Side-chain requirements of a nanobody against a bacterial gamma-butyrobetaine hydroxylase-like domain

A surface built largely from β-strands poses a mixed chemical problem: its backbone needs hydrogen-bond partners, while its charged and nonpolar side chains lie close together and call for different neighbours. The target here, a bacterial gamma-butyrobetaine hydroxylase-like N-terminal domain-containing protein, presents such a surface. All structures and binding effects described below are computed, not measured.

Target sequence: MTENNFALFPNSLKKQGDDSLFIDWNDGHQGILGWKHLRGNCPCATCRDERDKPANPFHILKPSELVQPAPTSLVPVGHYAYRIVWNDGHDSGIYTLESLRALCQCQECIAKKTTT

Starting nanobody: QVQLVESGGGLVQAGDSLRVSCAGSGFTSSDYSMGWFRQAPGKEREFVASINKDDLKIYADSVRGRFTISRDNAESMMYLQMNSLKPEDTAVYYCAADESDYGGLGPAEFWDYWGQGTQVTVSS

Numbering is sequential along each chain and follows no antibody scheme. At the start, the binder's CDR2 pairs with the backbone of target Leu74 and lies against Lys14 and Lys15, while CDR3 reaches target Phe9, Leu13 and Tyr82. Each trial mutates the running best and is compared with it.

Trial 1. N52D, in CDR2, gives a large predicted loss. Binder Asn52 hydrogen-bonds to the backbone of target Leu13 and rests against Lys14, whereas the variant cannot be placed reliably. Aspartate lacks the amide's hydrogen-bond donor, which may matter in this particular arrangement of the loops.

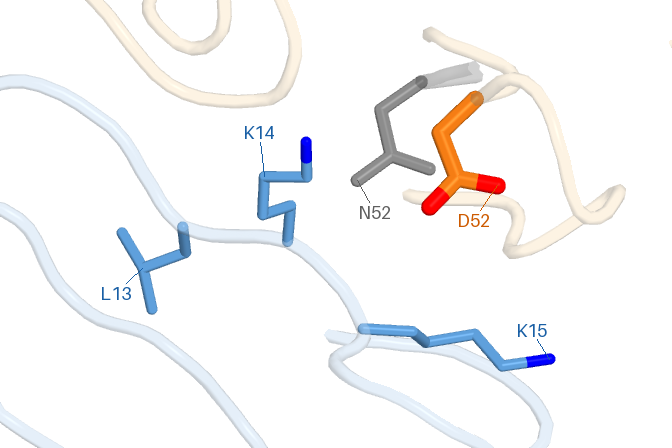
N52D beside target Leu13, Lys14 and Lys15, with the old side chain gray, the new one orange and the target's residues blue. In every panel, a dashed line is a polar contact in that particular model; the discussion ignores those that don't recur across predictions.

Trial 2. L105I, in CDR3, brings a large predicted loss. Binder Leu105 nestles among target Phe9, Pro10, His79, Tyr82 and Leu97, and no dependable pose emerges with isoleucine. The two residues are equally large and both nonpolar, so branching next to the backbone is the likely difficulty.

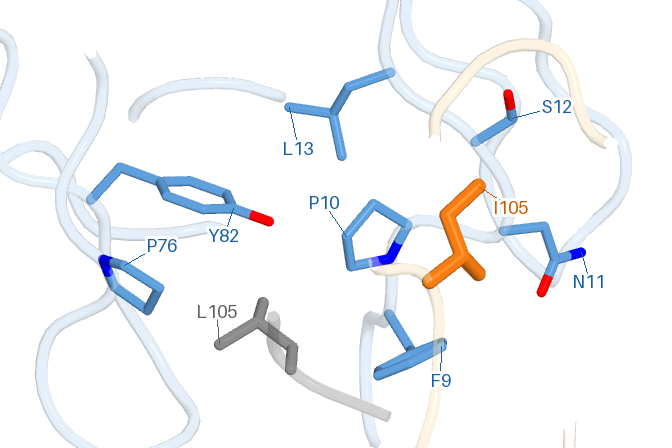
L105I laid onto the earlier design's pose, near target Phe9, Pro10, Leu13 and Tyr82.

Trial 3. For L56Y, in CDR2, the predicted loss is large. Binder Leu56 lies against target Lys14, Lys15 and Leu74, where it can cover nonpolar carbon. The tyrosine variant has no well-defined placement, perhaps because a broad, rigid ring does not fit this space.

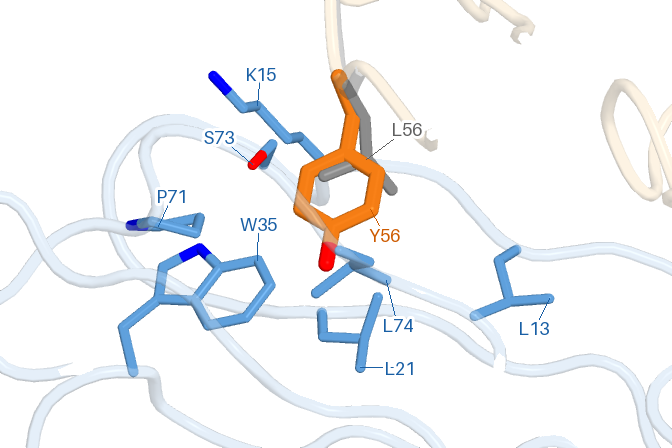
L56Y laid onto the earlier design's pose, among target Lys15, Trp35, Pro71 and Leu74.

Trial 4. D54L, also in CDR2, leads to a large predicted loss. Binder Asp54 sits against target Lys15, and with leucine the complex becomes uncertain. A small acidic residue plausibly suits both the lysine's charge and the bend of the loop.

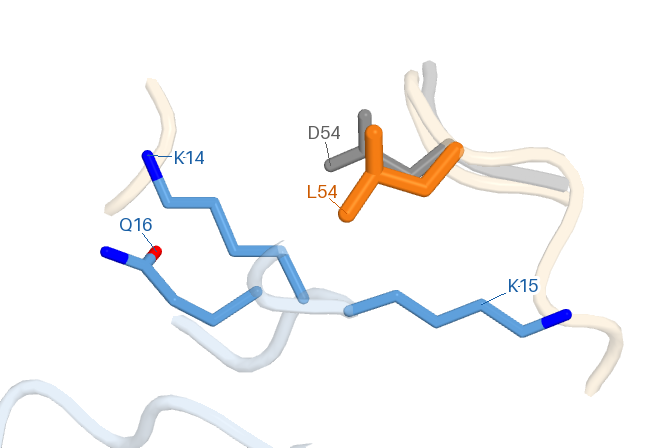
D54L laid onto the earlier design's pose, beside target Lys14, Lys15 and Gln16.

Trial 5. D55E leaves predicted binding essentially unchanged, and Asp55 stays. Either acid at this CDR2 position only grazes target Lys15, so the extra methylene apparently has little to act on.

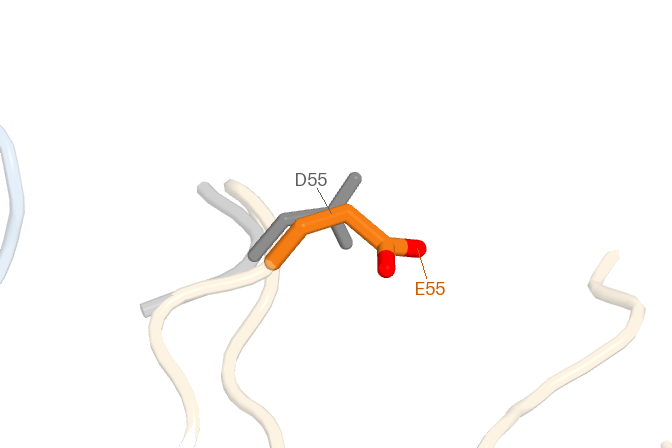
D55E, with no target residue close enough to be drawn.

Trial 6. Y102R/P107Y, both in CDR3, yields a predicted gain and becomes the running best. Binder Tyr102 rested on target Asn11, while Arg102 only brushes Asn11 and Ser12. Pro107 had no lasting contact, but Tyr107 lies against target Phe9 and His79 and hydrogen-bonds to the latter. Binder Asp101 also gains a salt bridge to target Lys14, Leu105 shifts from target Phe9 toward Asn11, and Gly103 loses its hydrogen bond to target Tyr82. The new aromatic contact is an appealing explanation, but neither mutation is tested alone.

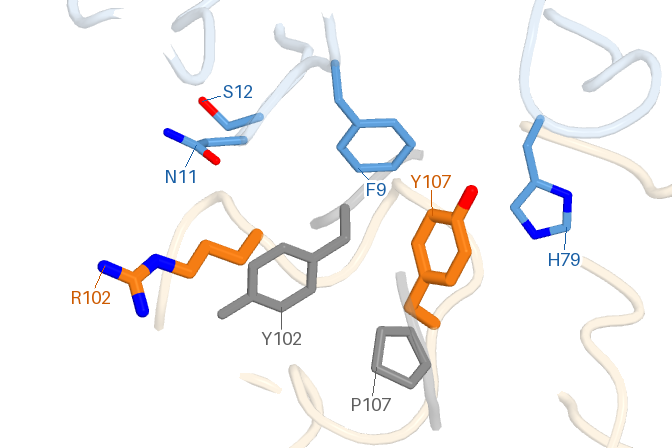
Y102R/P107Y near target Phe9, Asn11, Ser12 and His79, with the old binder laid onto the new pose.

Trial 7. With L105P comes a large predicted loss. Binder Leu105 now runs along target Pro10 to Leu13, whereas proline meets Pro76 and Tyr82 instead, and binder Tyr107 no longer rests on target His79. Like isoleucine, proline restricts the backbone, suggesting that this position needs leucine's reach and freedom.

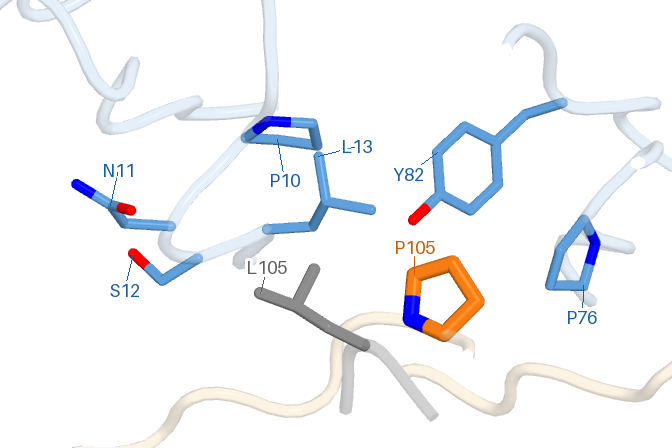
L105P with target Pro10 to Leu13, Pro76 and Tyr82.

Trial 8. D54I produces a large predicted loss. Binder Asp54 still adjoins target Lys15, and the isoleucine variant finds no trustworthy pose. Two differently shaped hydrophobic residues now fare alike, which points to a need for aspartate's polarity or small size.

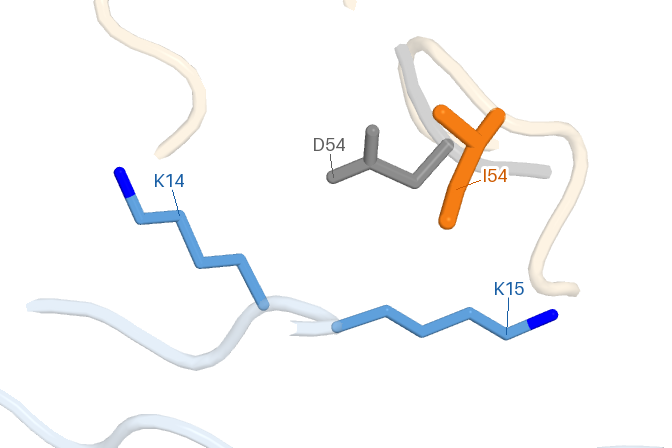
D54I laid onto the earlier design's pose, beside target Lys14 and Lys15.

Trial 9. K53S, in CDR2, gives a predicted gain and is carried forward. Neither residue keeps a steady hold on the target, so the effect seems indirect. Binder Asp54 gains a hydrogen bond to the backbone of target Lys15, and Arg102 pairs backbone to backbone with target Leu13, although the Asp101 salt bridge lapses. Removing a positive charge may help the loop settle near the target's lysines.

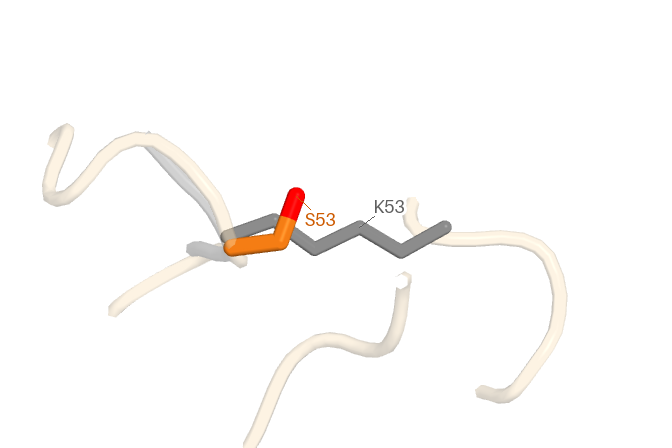
K53S, with no target residue near enough to be drawn.

Trial 10. K57A, in CDR2, results in a predicted loss. Alanine keeps the backbone hydrogen bond that Lys57 makes with target Leu74, but binder Leu56 loses touch with target Leu13 and Tyr107 loses its hydrogen bond to target His79. The lysine may support the overall pose, though its own contacts do not show how.

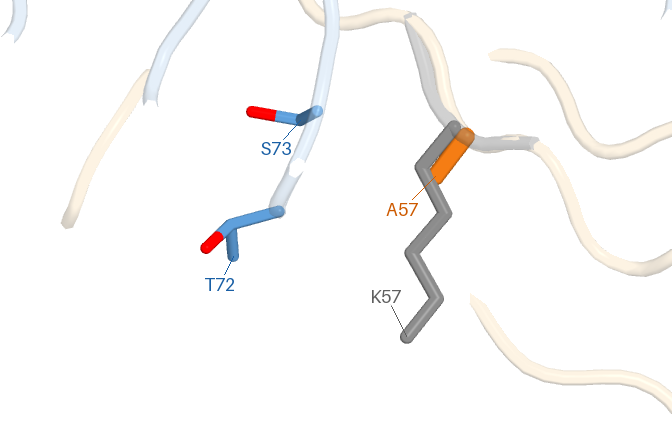
K57A beside target Thr72 and Ser73.

Trial 11. I58V/R102L incurs a large predicted loss. In CDR2, Val58 touches target Leu74 and Pro76 as Ile58 did. In CDR3, Arg102 lay on target Ser12 and paired with the Leu13 backbone, whereas Leu102 merely skims Asn11 and Ser12. Binder Asp54 also leaves target Lys15, although Asp101 regains its salt bridge. Lost backbone bonding could be responsible, but the two mutations cannot be separated.

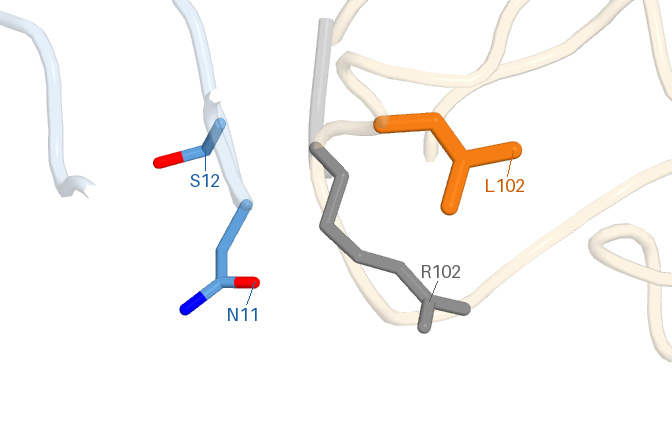
R102L beside target Asn11 and Ser12.

Trial 12. N52D, made on the present running best, gives a predicted gain and is kept. Binder Asn52 by now hardly reaches target Leu13 and Lys14. Asp52 settles against Lys14 and takes over from Asp54 the hydrogen bond to the Lys15 backbone. Binder Leu56 trades target Leu13 for Trp35, Phe110 reaches target Asn11, and the Asp101 salt bridge returns. The contrast with trial 1 suggests that context decides: the asparagine no longer has a hydrogen bond to lose, and the neighbouring binder lysine is gone.

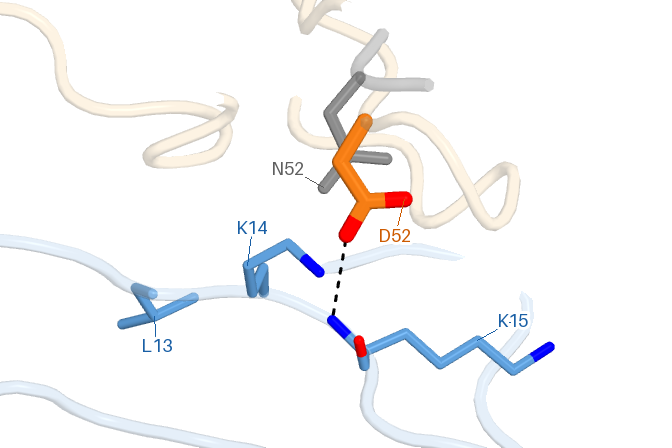
N52D with target Leu13, Lys14 and Lys15.

Trial 13. A large predicted loss follows I58V/G103R. Val58 again retains target Leu74 and Pro76. In CDR3, Gly103 grazed target Leu13 and Lys14, and arginine grazes only Leu13. The binder loses Arg102's backbone pairing, Leu56's contact with target Trp35 and Phe110's with target Asn11. A bulky cation near Lys14 may displace the loop, but I58V is common to this trial and trial 11 and could contribute to both.

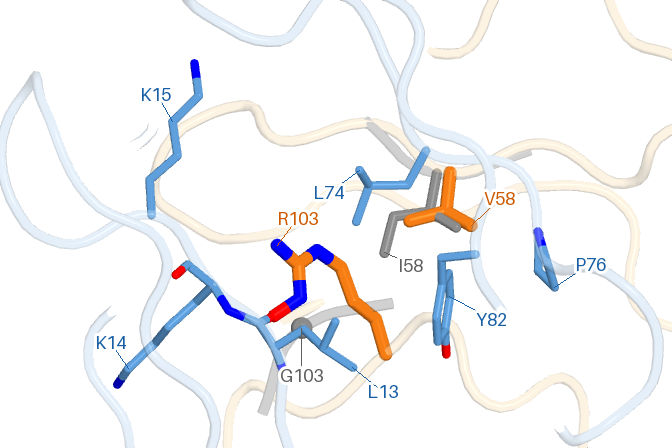
I58V/G103R with target Leu13, Lys14, Leu74, Pro76 and Tyr82.

Trial 14. D101W, in CDR3, causes a large predicted loss. Tryptophan lies against target Lys14 and Phe22 and makes a backbone hydrogen bond to Ser12, but gives up the aspartate's salt bridge to Lys14. Binder Arg102 loses its hold on target Ser12 and Leu13, and Phe110 leaves Asn11. The added surface apparently cannot repay the lost charge and the disturbed neighbours.

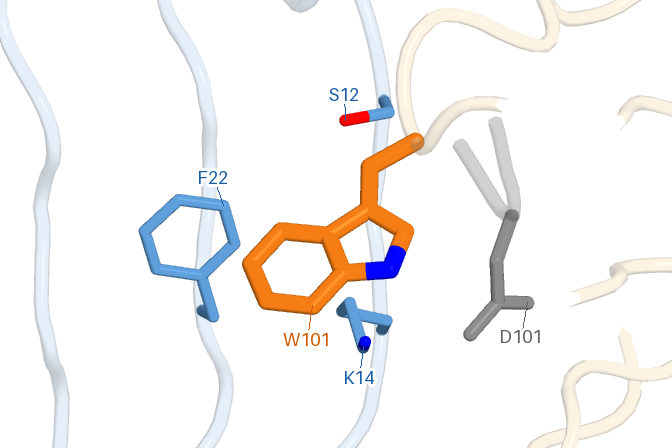
D101W among target Ser12, Lys14 and Phe22.

Trial 15. G106P, in CDR3, earns a predicted gain and joins the running best. Glycine had no persistent contact, whereas Pro106 rests on target Pro76. Binder Ile58 also reaches target Tyr82, while Leu105 lets go of target Pro10. The ring probably both adds nonpolar contact and stiffens the loop in a useful shape.

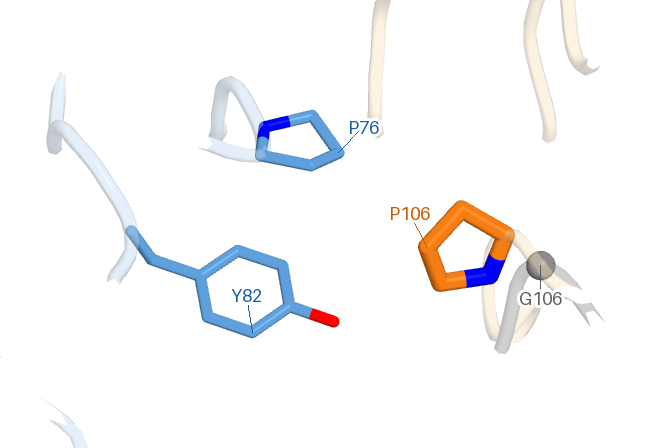
G106P beside target Pro76 and Tyr82.

Trial 16. L56M makes no appreciable predicted difference, so leucine remains. Methionine keeps target Lys15, Trp35 and Leu74 but drops Lys14 and Pro71. Binder residues 52 to 54 gain polar interactions with target Lys14 while loosening their grip on Lys15, and Ile58 leaves target Tyr82. These exchanges appear to balance, and a flexible chain seems to fit where tyrosine's ring did not.

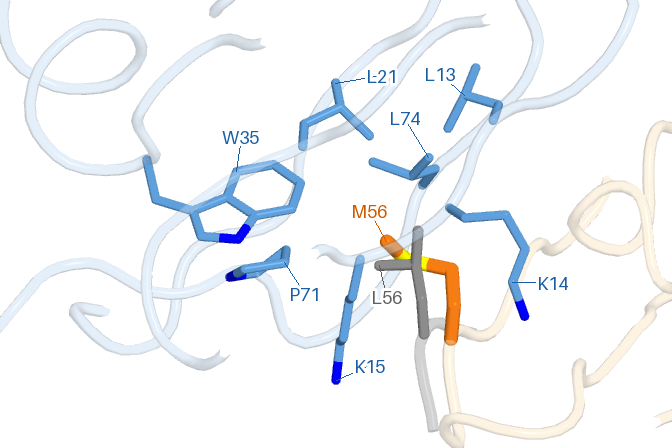
L56M among target Lys14, Lys15, Trp35, Pro71 and Leu74.

Trial 17. Predicted binding holds about level with D52N, and Asp52 is retained. Asparagine only brushes target Leu13 and Lys14, but binder Asp54 resumes the hydrogen bond to the Lys15 backbone. Binder Leu56 loses target Trp35 and Pro71, while Leu105 gains target Leu13. The two CDR2 positions seem able to share one role, so the advantage of Asp52 is conditional.

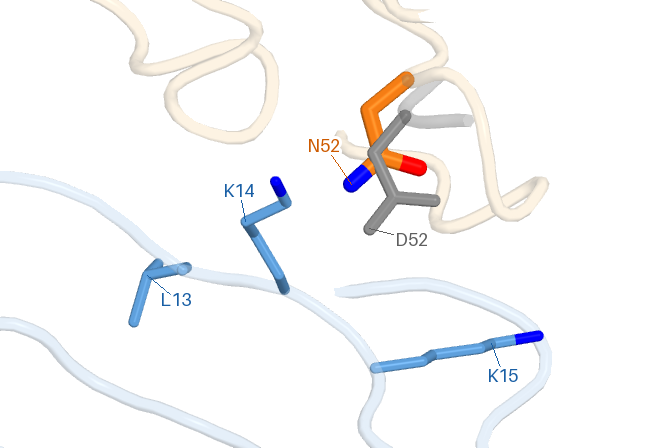
D52N with target Leu13, Lys14 and Lys15.

The best design overall is that of trial 15. It carries N52D/K53S/Y102R/G106P/P107Y and shows a large predicted gain over the start, with a confidently modelled interface.

Final nanobody: QVQLVESGGGLVQAGDSLRVSCAGSGFTSSDYSMGWFRQAPGKEREFVASIDSDDLKIYADSVRGRFTISRDNAESMMYLQMNSLKPEDTAVYYCAADESDRGGLPYAEFWDYWGQGTQVTVSS

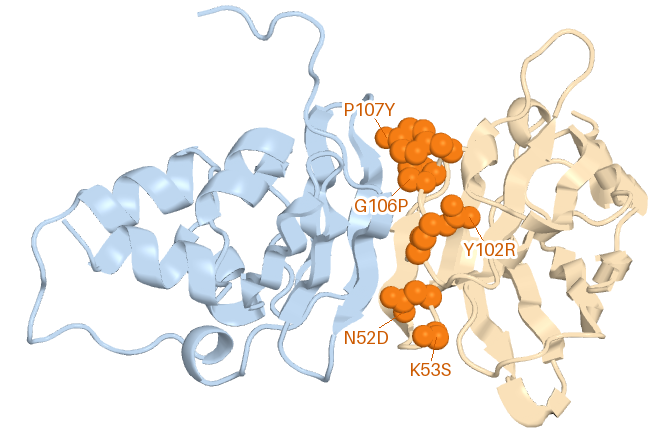
The whole final complex, with the target pale blue, the binder pale orange and the side chains that differ from the start as orange spheres.

The predictions favor a binder that meets the target's backbone at two places: Leu74, through binder Lys57 and Tyr59, and Leu13, through Arg102. Opposite target Lys14 and Lys15 they favor aspartate at binder 54 and 101, serine over lysine at 53, and aspartate or asparagine at 52 according to context. Nonpolar contact comes from leucine or methionine at binder 56 near target Trp35 and Leu74, Ile58 and Pro106 on target Pro76, and Tyr107 and Phe110 on target Phe9. Framework Arg64 keeps a salt bridge to target Asp91, though its importance is untested.

The predictions disfavor large hydrophobic residues at binder 54 or 101, tyrosine at 56, alanine at 57, and isoleucine or proline in place of Leu105. Valine at 58, leucine at 102 and arginine at 103 also warrant caution, although each is seen only in a pair.